# Mutating a minibinder against a Sphingomonadales DUF4258 protein

The target is a DUF4258 domain-containing protein from Sphingomonadales.

Target sequence: MRQATAKTVVDFKPSAERIQQTIRAIAEKDHKVFFGPHSKRRMHERGITRLDAVRVLKKGHVDGVIVPGDKVGEWKCKITGKVKGSREIGVVTIVSNGTSIFVKTVEWEDL

Starting binder sequence: PAWQADLDEVDRLGNEERYAEALAVLRRAARDNPDALREEPDPDADELSFRKYVAWYVGAFQRLDLTDAERAAVQRIVDLLRANQ

This is the structural model for those sequences.
């Protein structure tokens, strides 16, 4: 057994600290952050770039509760952080199996 | 709801890899809340129903490398889900 303890799947609710660390590690790999049509539309309308959202995933904090996604291994949470200037956005994400992020929506937090 | 504390305990024990203890808590929660298990989920709700939570955790345990005793414990919970449709 070469990797008997490597956990790539999060089967039980992680702490805010752990899911933040997981999200940051995933966001360093740009091929593992996916944006849905709803989030793409919101970003286009509001002038938020993919790089802005990824920066928030890398540097932001969990805001609110962590809940299961639809499938086992999925955890849903919101990451909030600053973009250009002093404005904040919230990035609502589903983390799948500790290996990929689906961005469900992006919202301005100061509106 | 009273079962939320039980689900939090399942998460704590599961993260400590104490699967038999986590399964005992989950089974007790399911056994003690049959009305919550029978409740139809609201498809528009943001929160999972208790039944969906229990089914979700059964699936999570089934992905783990369990002992035979732990697999039997999972089956007992599956049986409770079937009995409370």
């Amino acid at each position: 057994m070469r990797q008997a303890t490597a956990k790539t799947v999060v089967d039980f609710k992680p702490s805010a600290e752990r899911i933040q660390q997981t999200i940051r590690a995933i966001a360093e790999k740009d091929h593992k952050v996916f944006f849905g049509p709803h989030s793409k539309r919101r970003m286009h309308e509001r002038g938020i770039t993919r790089l802005d959202a990824v920066r928030v995933l890398k540097k932001g904090h969990v805001d609110g509760v962590i809940v299961p996604g639809d499938k086992v291994g999925e955890w849903k949470c919101k990451i909030t952080g600053k973009v250009k200037g002093s404005r904040e956005i919230g990035v609502v994400t589903i983390v799948s199996n500790g290996t990929s992020i689906f961005v469900k929506t992006v919202e301005w937090e100061d509106l | 709801p009273a079962w939320q504390a039980d689900l939090d305990e399942v998460d704590r024990l599961g993260n400590e890899e104490r699967y038999a203890e986590a399964l005992a808590v989950l089974r007790r929660a399911a056994r003690d809340n049959p009305d919550a298990l029978r409740e139809e989920p609201d498809p528009d709700a943001d929160e999972l129903s208790f039944r969906k939570y229990v089914a979700w955790y059964v699936g999570a345990f089934q992905r783990l490398d369990l002992t035979d005793a732990e697999r039997a414990a999972v089956q007992r919970i599956v049986d409770l889900l079937r009995a409370n449709q």

All structures and binding outcomes here are computed predictions, not measurements.

## Design 1

We begin with the binder mutations Asn15Trp, Leu48Trp and Trp56Leu. Asn15 hydrogen-bonds to the backbone of target Lys13, and Leu48 rests on target Pro68. Trp56 lies among target Asp11, Pro68, Lys71, Val72 and Trp75, hydrogen-bonding to the Gly69 backbone.

The design ranks worse than the start and has no reliable pose. Leucine probably cannot fill the indole's place, though either new tryptophan could share the blame.

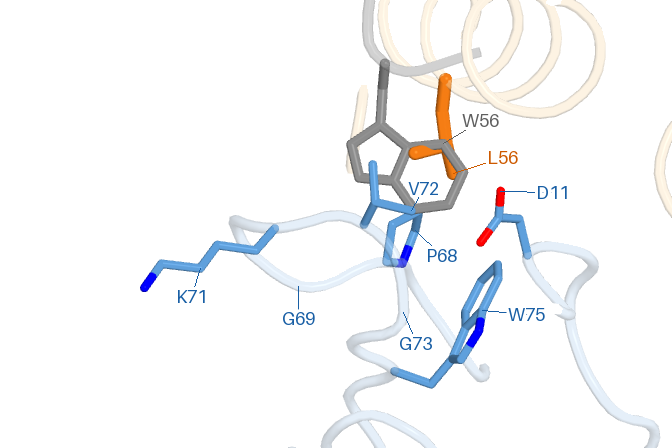
Trp56Leu, with the old side chain gray, the new one orange, and target residues including Pro68, Val72 and Trp75 blue. In every panel, a dashed line is a polar contact in that particular model; the text goes by what most predictions agree on, which may be fewer bonds.

## Design 2

Next come Gly14Lys, Tyr53Glu and Gly59Thr. The glycines graze target Phe12 and Val72 respectively, while Tyr53 leans on target Pro68.

Predicted binding is far weaker, and the binder's placement becomes uncertain. Crowding at the glycine sites and a charge beside the proline are both plausible causes.

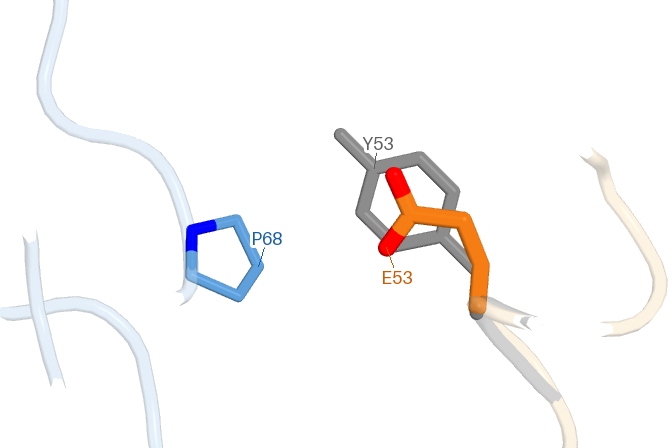
Tyr53Glu beside target Pro68, overlaid on the earlier pose.

## Design 3

Phe61Met and Leu64Lys change two binder residues that sit against target Phe12.

Computed binding goes down sharply, leaving no dependable complex. I suspect the target ring needs nonpolar neighbours, a role that suits charged lysine poorly.

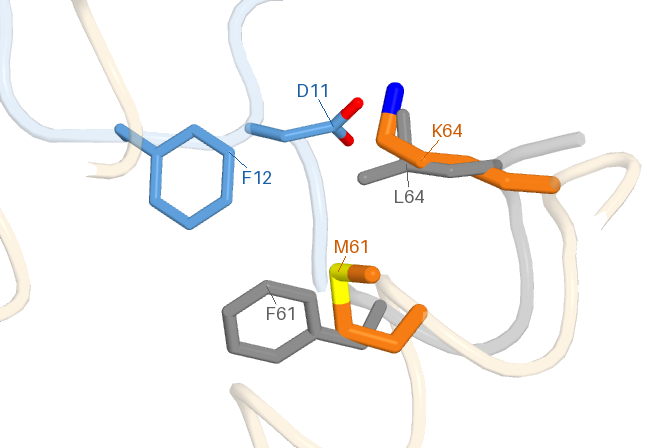
Leu64Lys and Phe61Met near target Asp11 and Phe12, overlaid on the earlier pose.

## Design 4

Tyr53Val and Tyr57Phe replace two tyrosines in binder helix 4, which touch target Pro68 and Phe12 respectively.

The pair is predicted to impair binding. Without a trustworthy pose, contacts cannot say why, although valine's low helix propensity may contribute.

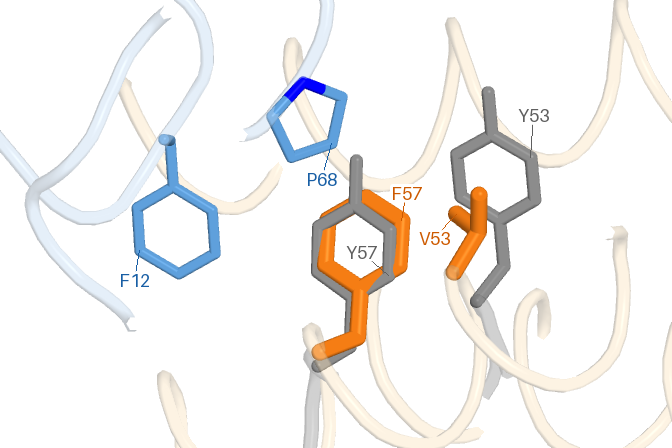
Tyr57Phe and Tyr53Val with target Phe12 and Pro68.

## Design 5

This design combines Glu17Ala, Leu48Ile and Arg63Asn. Glu17 has no steady partner, and Leu48 touches target Pro68. Arg63, in helix 4, forms a salt bridge with target Asp11, lies against target Val9 and Val72, and hydrogen-bonds to target Asn97 and the Val72 backbone.

It ranks worse, with its docking unresolved. Asparagine, short and neutral, is unlikely to reproduce the arginine's network.

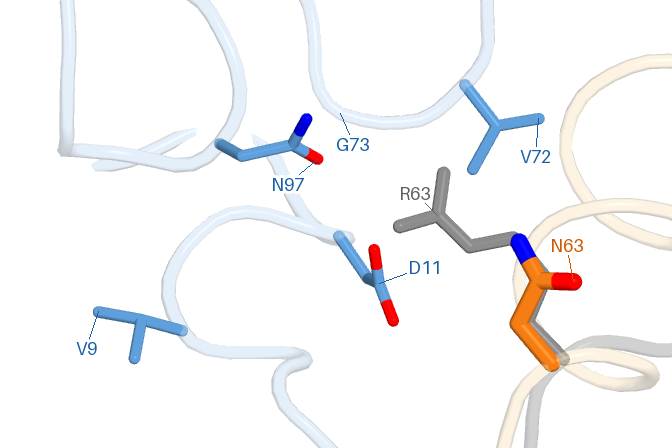
Arg63Asn with target Val9, Asp11, Val72 and Asn97.

## Design 6

Arg63Leu changes the same arginine, alongside Asp11His. The binder's Asp11, in helix 1, touches target Lys13 and hydrogen-bonds to its backbone.

The result is far inferior by the score, and no clear pose emerges. Leucine cannot supply arginine's polar contacts, and histidine may add a cost of its own.

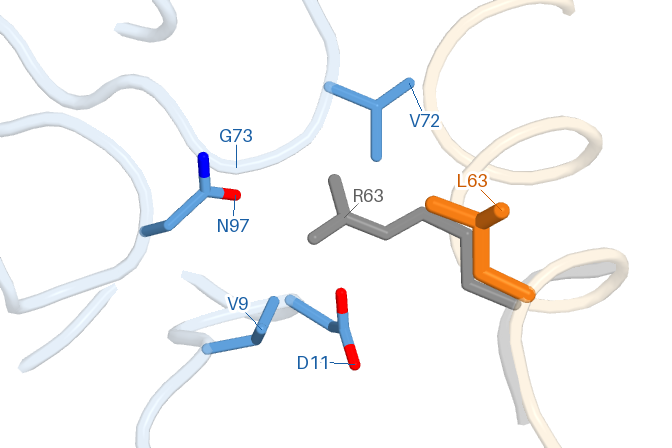
Arg63Leu overlaid on the earlier pose, near target Asp11, Val72 and Asn97.

## Design 7

Asp11Asn revisits the binder position facing target Lys13, while Ala60Ile enlarges a helix 4 residue touching target Asp11.

Computed binding goes up, making this the running best. Binder Asn11 keeps the Lys13 contacts and adds target Phe12, and Ile60 meets target Val10 and Phe12. Binder Arg63 trades target Val9 for Val10, and binder Asp8 loses its salt bridge to Lys13. Extra packing around Phe12 may explain the gain, but neither mutation is isolated.

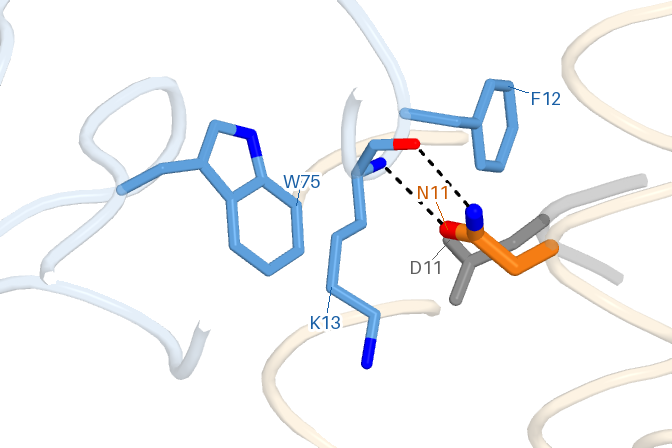
Binder Asp11Asn with target Phe12, Lys13 and Trp75.

## Design 8

On that background, Pro1Ser alters the binder's N-terminus and Ala69Asp alters helix 5. Neither original residue steadily touches the target.

Predicted binding is essentially unchanged, and neither mutation is kept. The new residues also lack steady contacts, which probably explains the result, although binder Ile60 slips off target Val10.

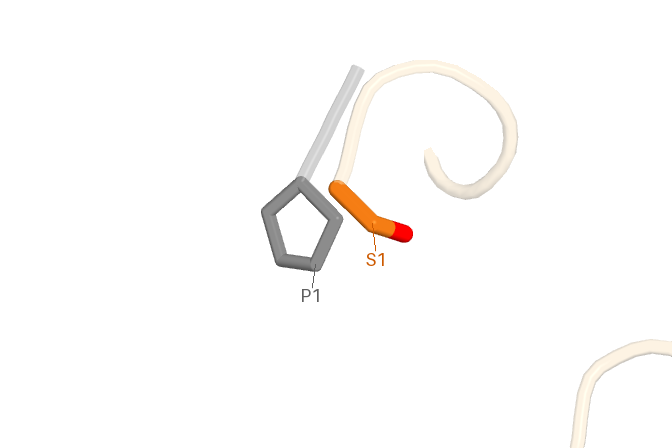
Pro1Ser, with no target residue close enough to draw.

## Design 9

Asp46Trp changes a binder loop residue with no regular partner, and Gly59Ser changes one that brushes target Val72.

The design ranks better, and both mutations carry forward. Trp46 lies against target Val67, Lys76, Cys77 and Val92 and hydrogen-bonds to the Val65 backbone. Ser59 still only brushes Val72, which binder Ile60 now contacts. The indole is the likelier contributor, since it covers a largely nonpolar patch that aspartate left unused.

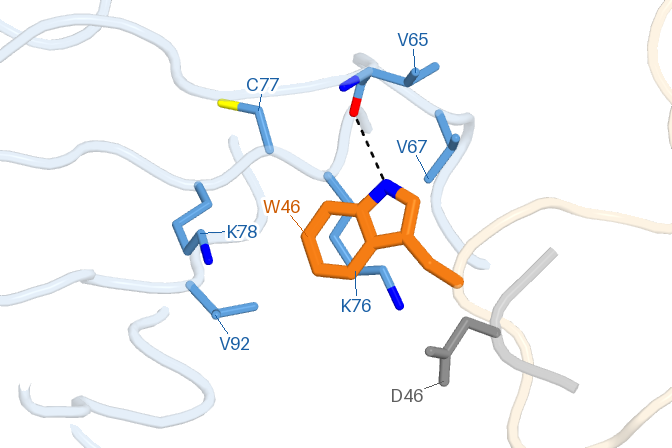
Asp46Trp with target Val65, Val67, Lys76, Cys77 and Val92.

## Design 10

Ala2Asp is paired with Arg63Gln. Ala2 makes no steady contact, whereas Arg63 in the current model lies across target Val9, Val10 and Val72.

Predicted binding is weaker. Gln63 retains only Val72 and Asp2 stays unengaged, so losing the arginine's reach or charge is the probable cause.

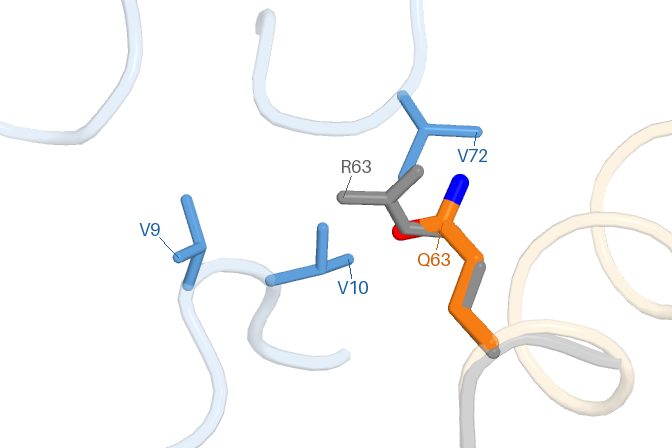
Arg63Gln with target Val9, Val10 and Val72.

## Design 11

Here the mutations are Glu17Gln, Ser59Phe and Glu70Lys. Glu17 grazes target Arg2, Glu70 in helix 5 forms a salt bridge with it, and Ser59 skims target Val72.

The design ranks far worse. Both Arg2 contacts vanish and Phe59 presses on Val72. The pose shifts, pulling binder Trp46 off target Val67 and binder Arg63 off Val72. Bulk at position 59, the charge reversal, or both could be responsible.

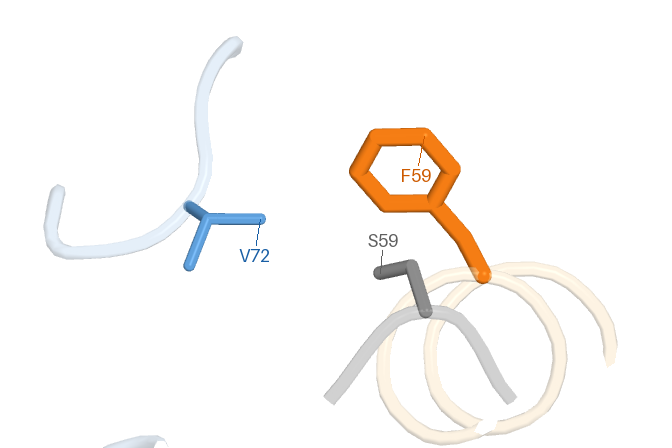
Ser59Phe beside target Val72.

## Design 12

Asn11Leu and Tyr19Phe change two binder neighbours of target Phe12. Asn11 also bonds to the target Lys13 backbone, and Tyr19, in helix 2, touches target Arg2.

Computed binding goes down steeply, with no credible placement. Leucine lacks a hydrogen-bonding side chain, a likely cost, but the missing tyrosine hydroxyl may matter too.

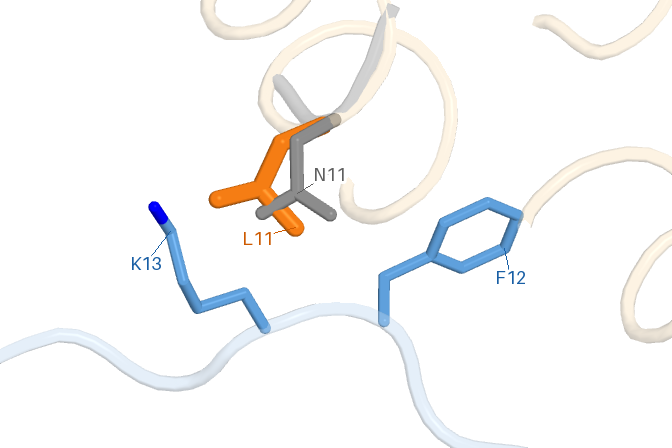
Asn11Leu near target Phe12 and Lys13, overlaid on the earlier pose.

## Design 13

Ile60Ala now accompanies Arg63Gln. Both original residues touch target Val10 and Val72, with Ile60 also reaching target Phe12 and Arg63 target Val9.

This is inferior by the score. Ala60 keeps Phe12 and Val72, while Gln63 again holds only Val72. The resemblance to design 10 points toward the glutamine.

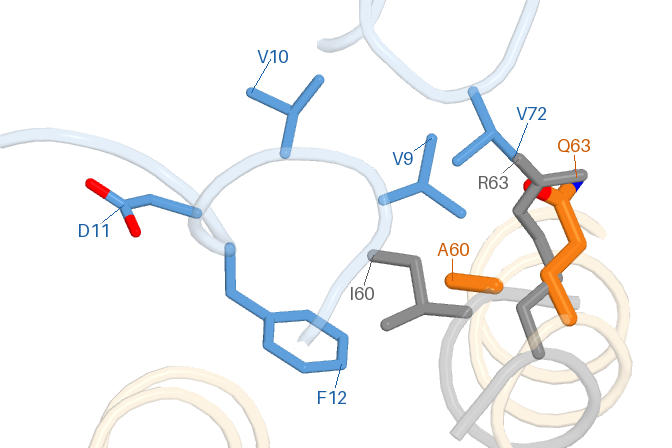
Ile60Ala and Arg63Gln with target Val9, Val10, Asp11, Phe12 and Val72.

## Design 14

Asp8Tyr, Trp46Ile and Leu48Tyr come together. Asp8 lightly touches target Lys13, Trp46 covers the patch around target Val67, and Leu48 meets target Pro68.

They are predicted to impair binding greatly, and the pose is indeterminate. Isoleucine is probably too small to replace the indole, though the tyrosines confound that reading.

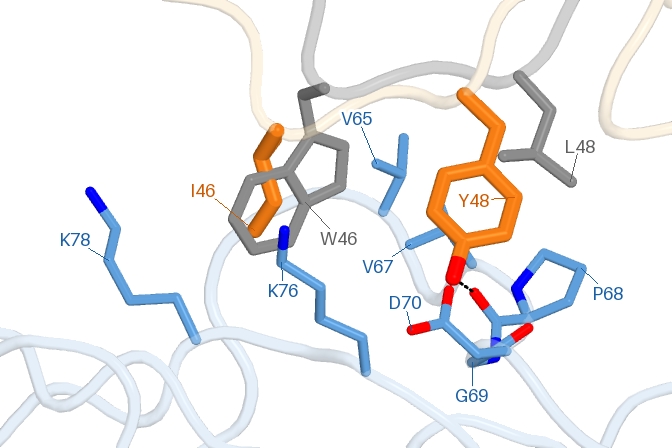
Trp46Ile and Leu48Tyr with target Val65, Val67, Pro68 and Lys76.

## Design 15

Glu17Pro and Glu70Leu replace the binder glutamates near target Arg2, and Arg63Tyr replaces the arginine spanning target Val9, Val10 and Val72.

Predicted binding is much weaker. Tyr63 keeps Val10 and Val72, and Pro17 grazes target Gln3, but the Arg2 salt bridge disappears and binder Leu64 leaves target Phe12. Several losses may be adding up.

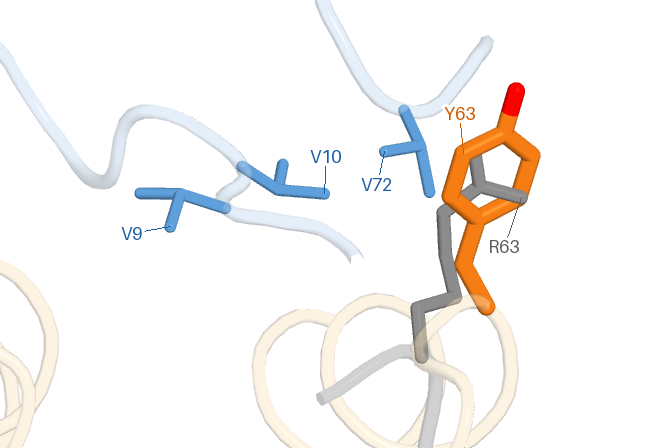
Arg63Tyr with target Val9, Val10 and Val72.

## Design 16

This design carries Tyr53Gln, Ile60Ala and Ala73Leu. Tyr53 rests on target Pro68, Ile60 touches target Val10, Phe12 and Val72, and Ala73 in helix 5 has no steady target contact.

It ranks far better and becomes the running best. Gln53 only skims Pro68, Ala60 meets target Asp11, and Leu73 stays unengaged. Binder Trp46 gains a backbone hydrogen bond to target Lys76, binder Glu47 reaches target Val67, and binder Trp56 bonds to the target Gly69 backbone. Binder Asn11 and Leu48 loosen from Phe12 and Pro68 respectively. Smaller helix 4 side chains may let the binder seat better, but no single mutation can take the credit.

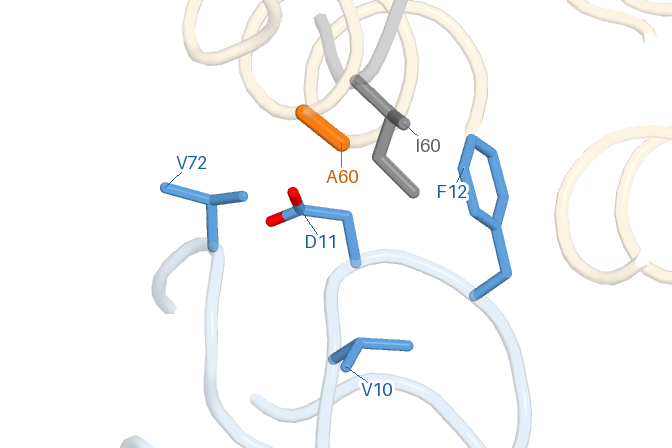
Ile60Ala with target Val10, Asp11, Phe12 and Val72.

## Design 17

Asn15Tyr replaces a helix 1 residue bonded to the target Lys13 backbone, and Leu48His a loop residue brushing target Pro68, Gly69 and Asp70.

Computed binding goes far down. Tyr15 contacts target Phe12 and Lys13 and bonds to both backbones, while His48 finds no steady partner. The pose shifts, and binder Trp46 loses its hydrogen bonds to target Val65 and Lys76. A local gain seems to come at the expense of the loop's hold.

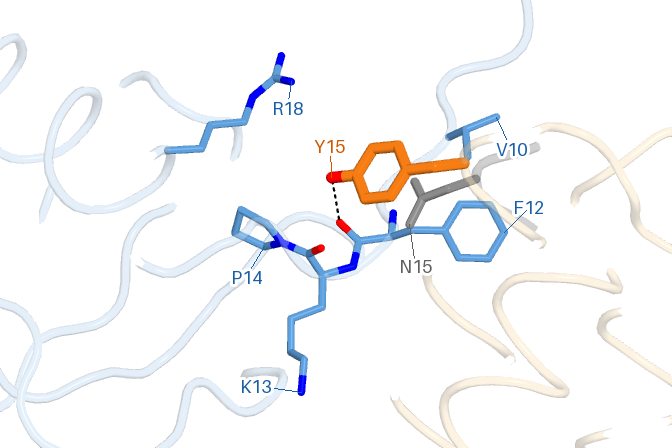
Asn15Tyr with target Val10, Phe12, Lys13, Pro14 and Arg18.

## What the target wants

The overall best is design 16, which ranks far better than the start and has a confidently predicted interface. It carries Asp11Asn, Asp46Trp, Tyr53Gln, Gly59Ser and Ala73Leu.

Final binder sequence: PAWQADLDEVNRLGNEERYAEALAVLRRAARDNPDALREEPDPDAWELSFRKQVAWYVSAFQRLDLTDAERALVQRIVDLLRANQ

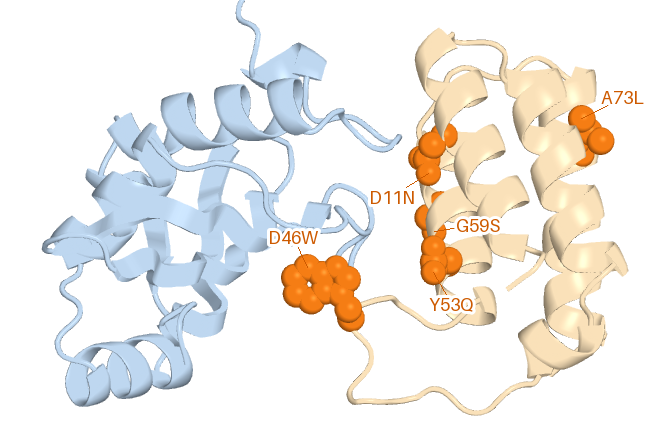
The final complex, with the target pale blue, the binder pale orange, and side chains that differ from the start as orange spheres.

The predictions favor aromatic and nonpolar side chains around target Phe12, supplied by binder Tyr19, Tyr57, Phe61 and Leu64, with small amides at binder positions 11 and 15 bonding to the target Lys13 backbone. They also favor two binder tryptophans: Trp56 against the target loop from Pro68 to Val72, and Trp46 on the patch around target Val67 and Cys77. Binder position 63 prefers arginine, which in the final model bridges target Asp11 and the Val72 backbone. Nearby, binder Gln53, Ser59 and Ala60 suggest that modest side chains suffice.

Because the mutations came in groups, the cautions are inferences. The predictions argue against replacing binder Arg63, shrinking either interface tryptophan, putting charge into the cluster around target Phe12, or adding bulk at binder positions 15 and 59, where new contacts may displace established ones.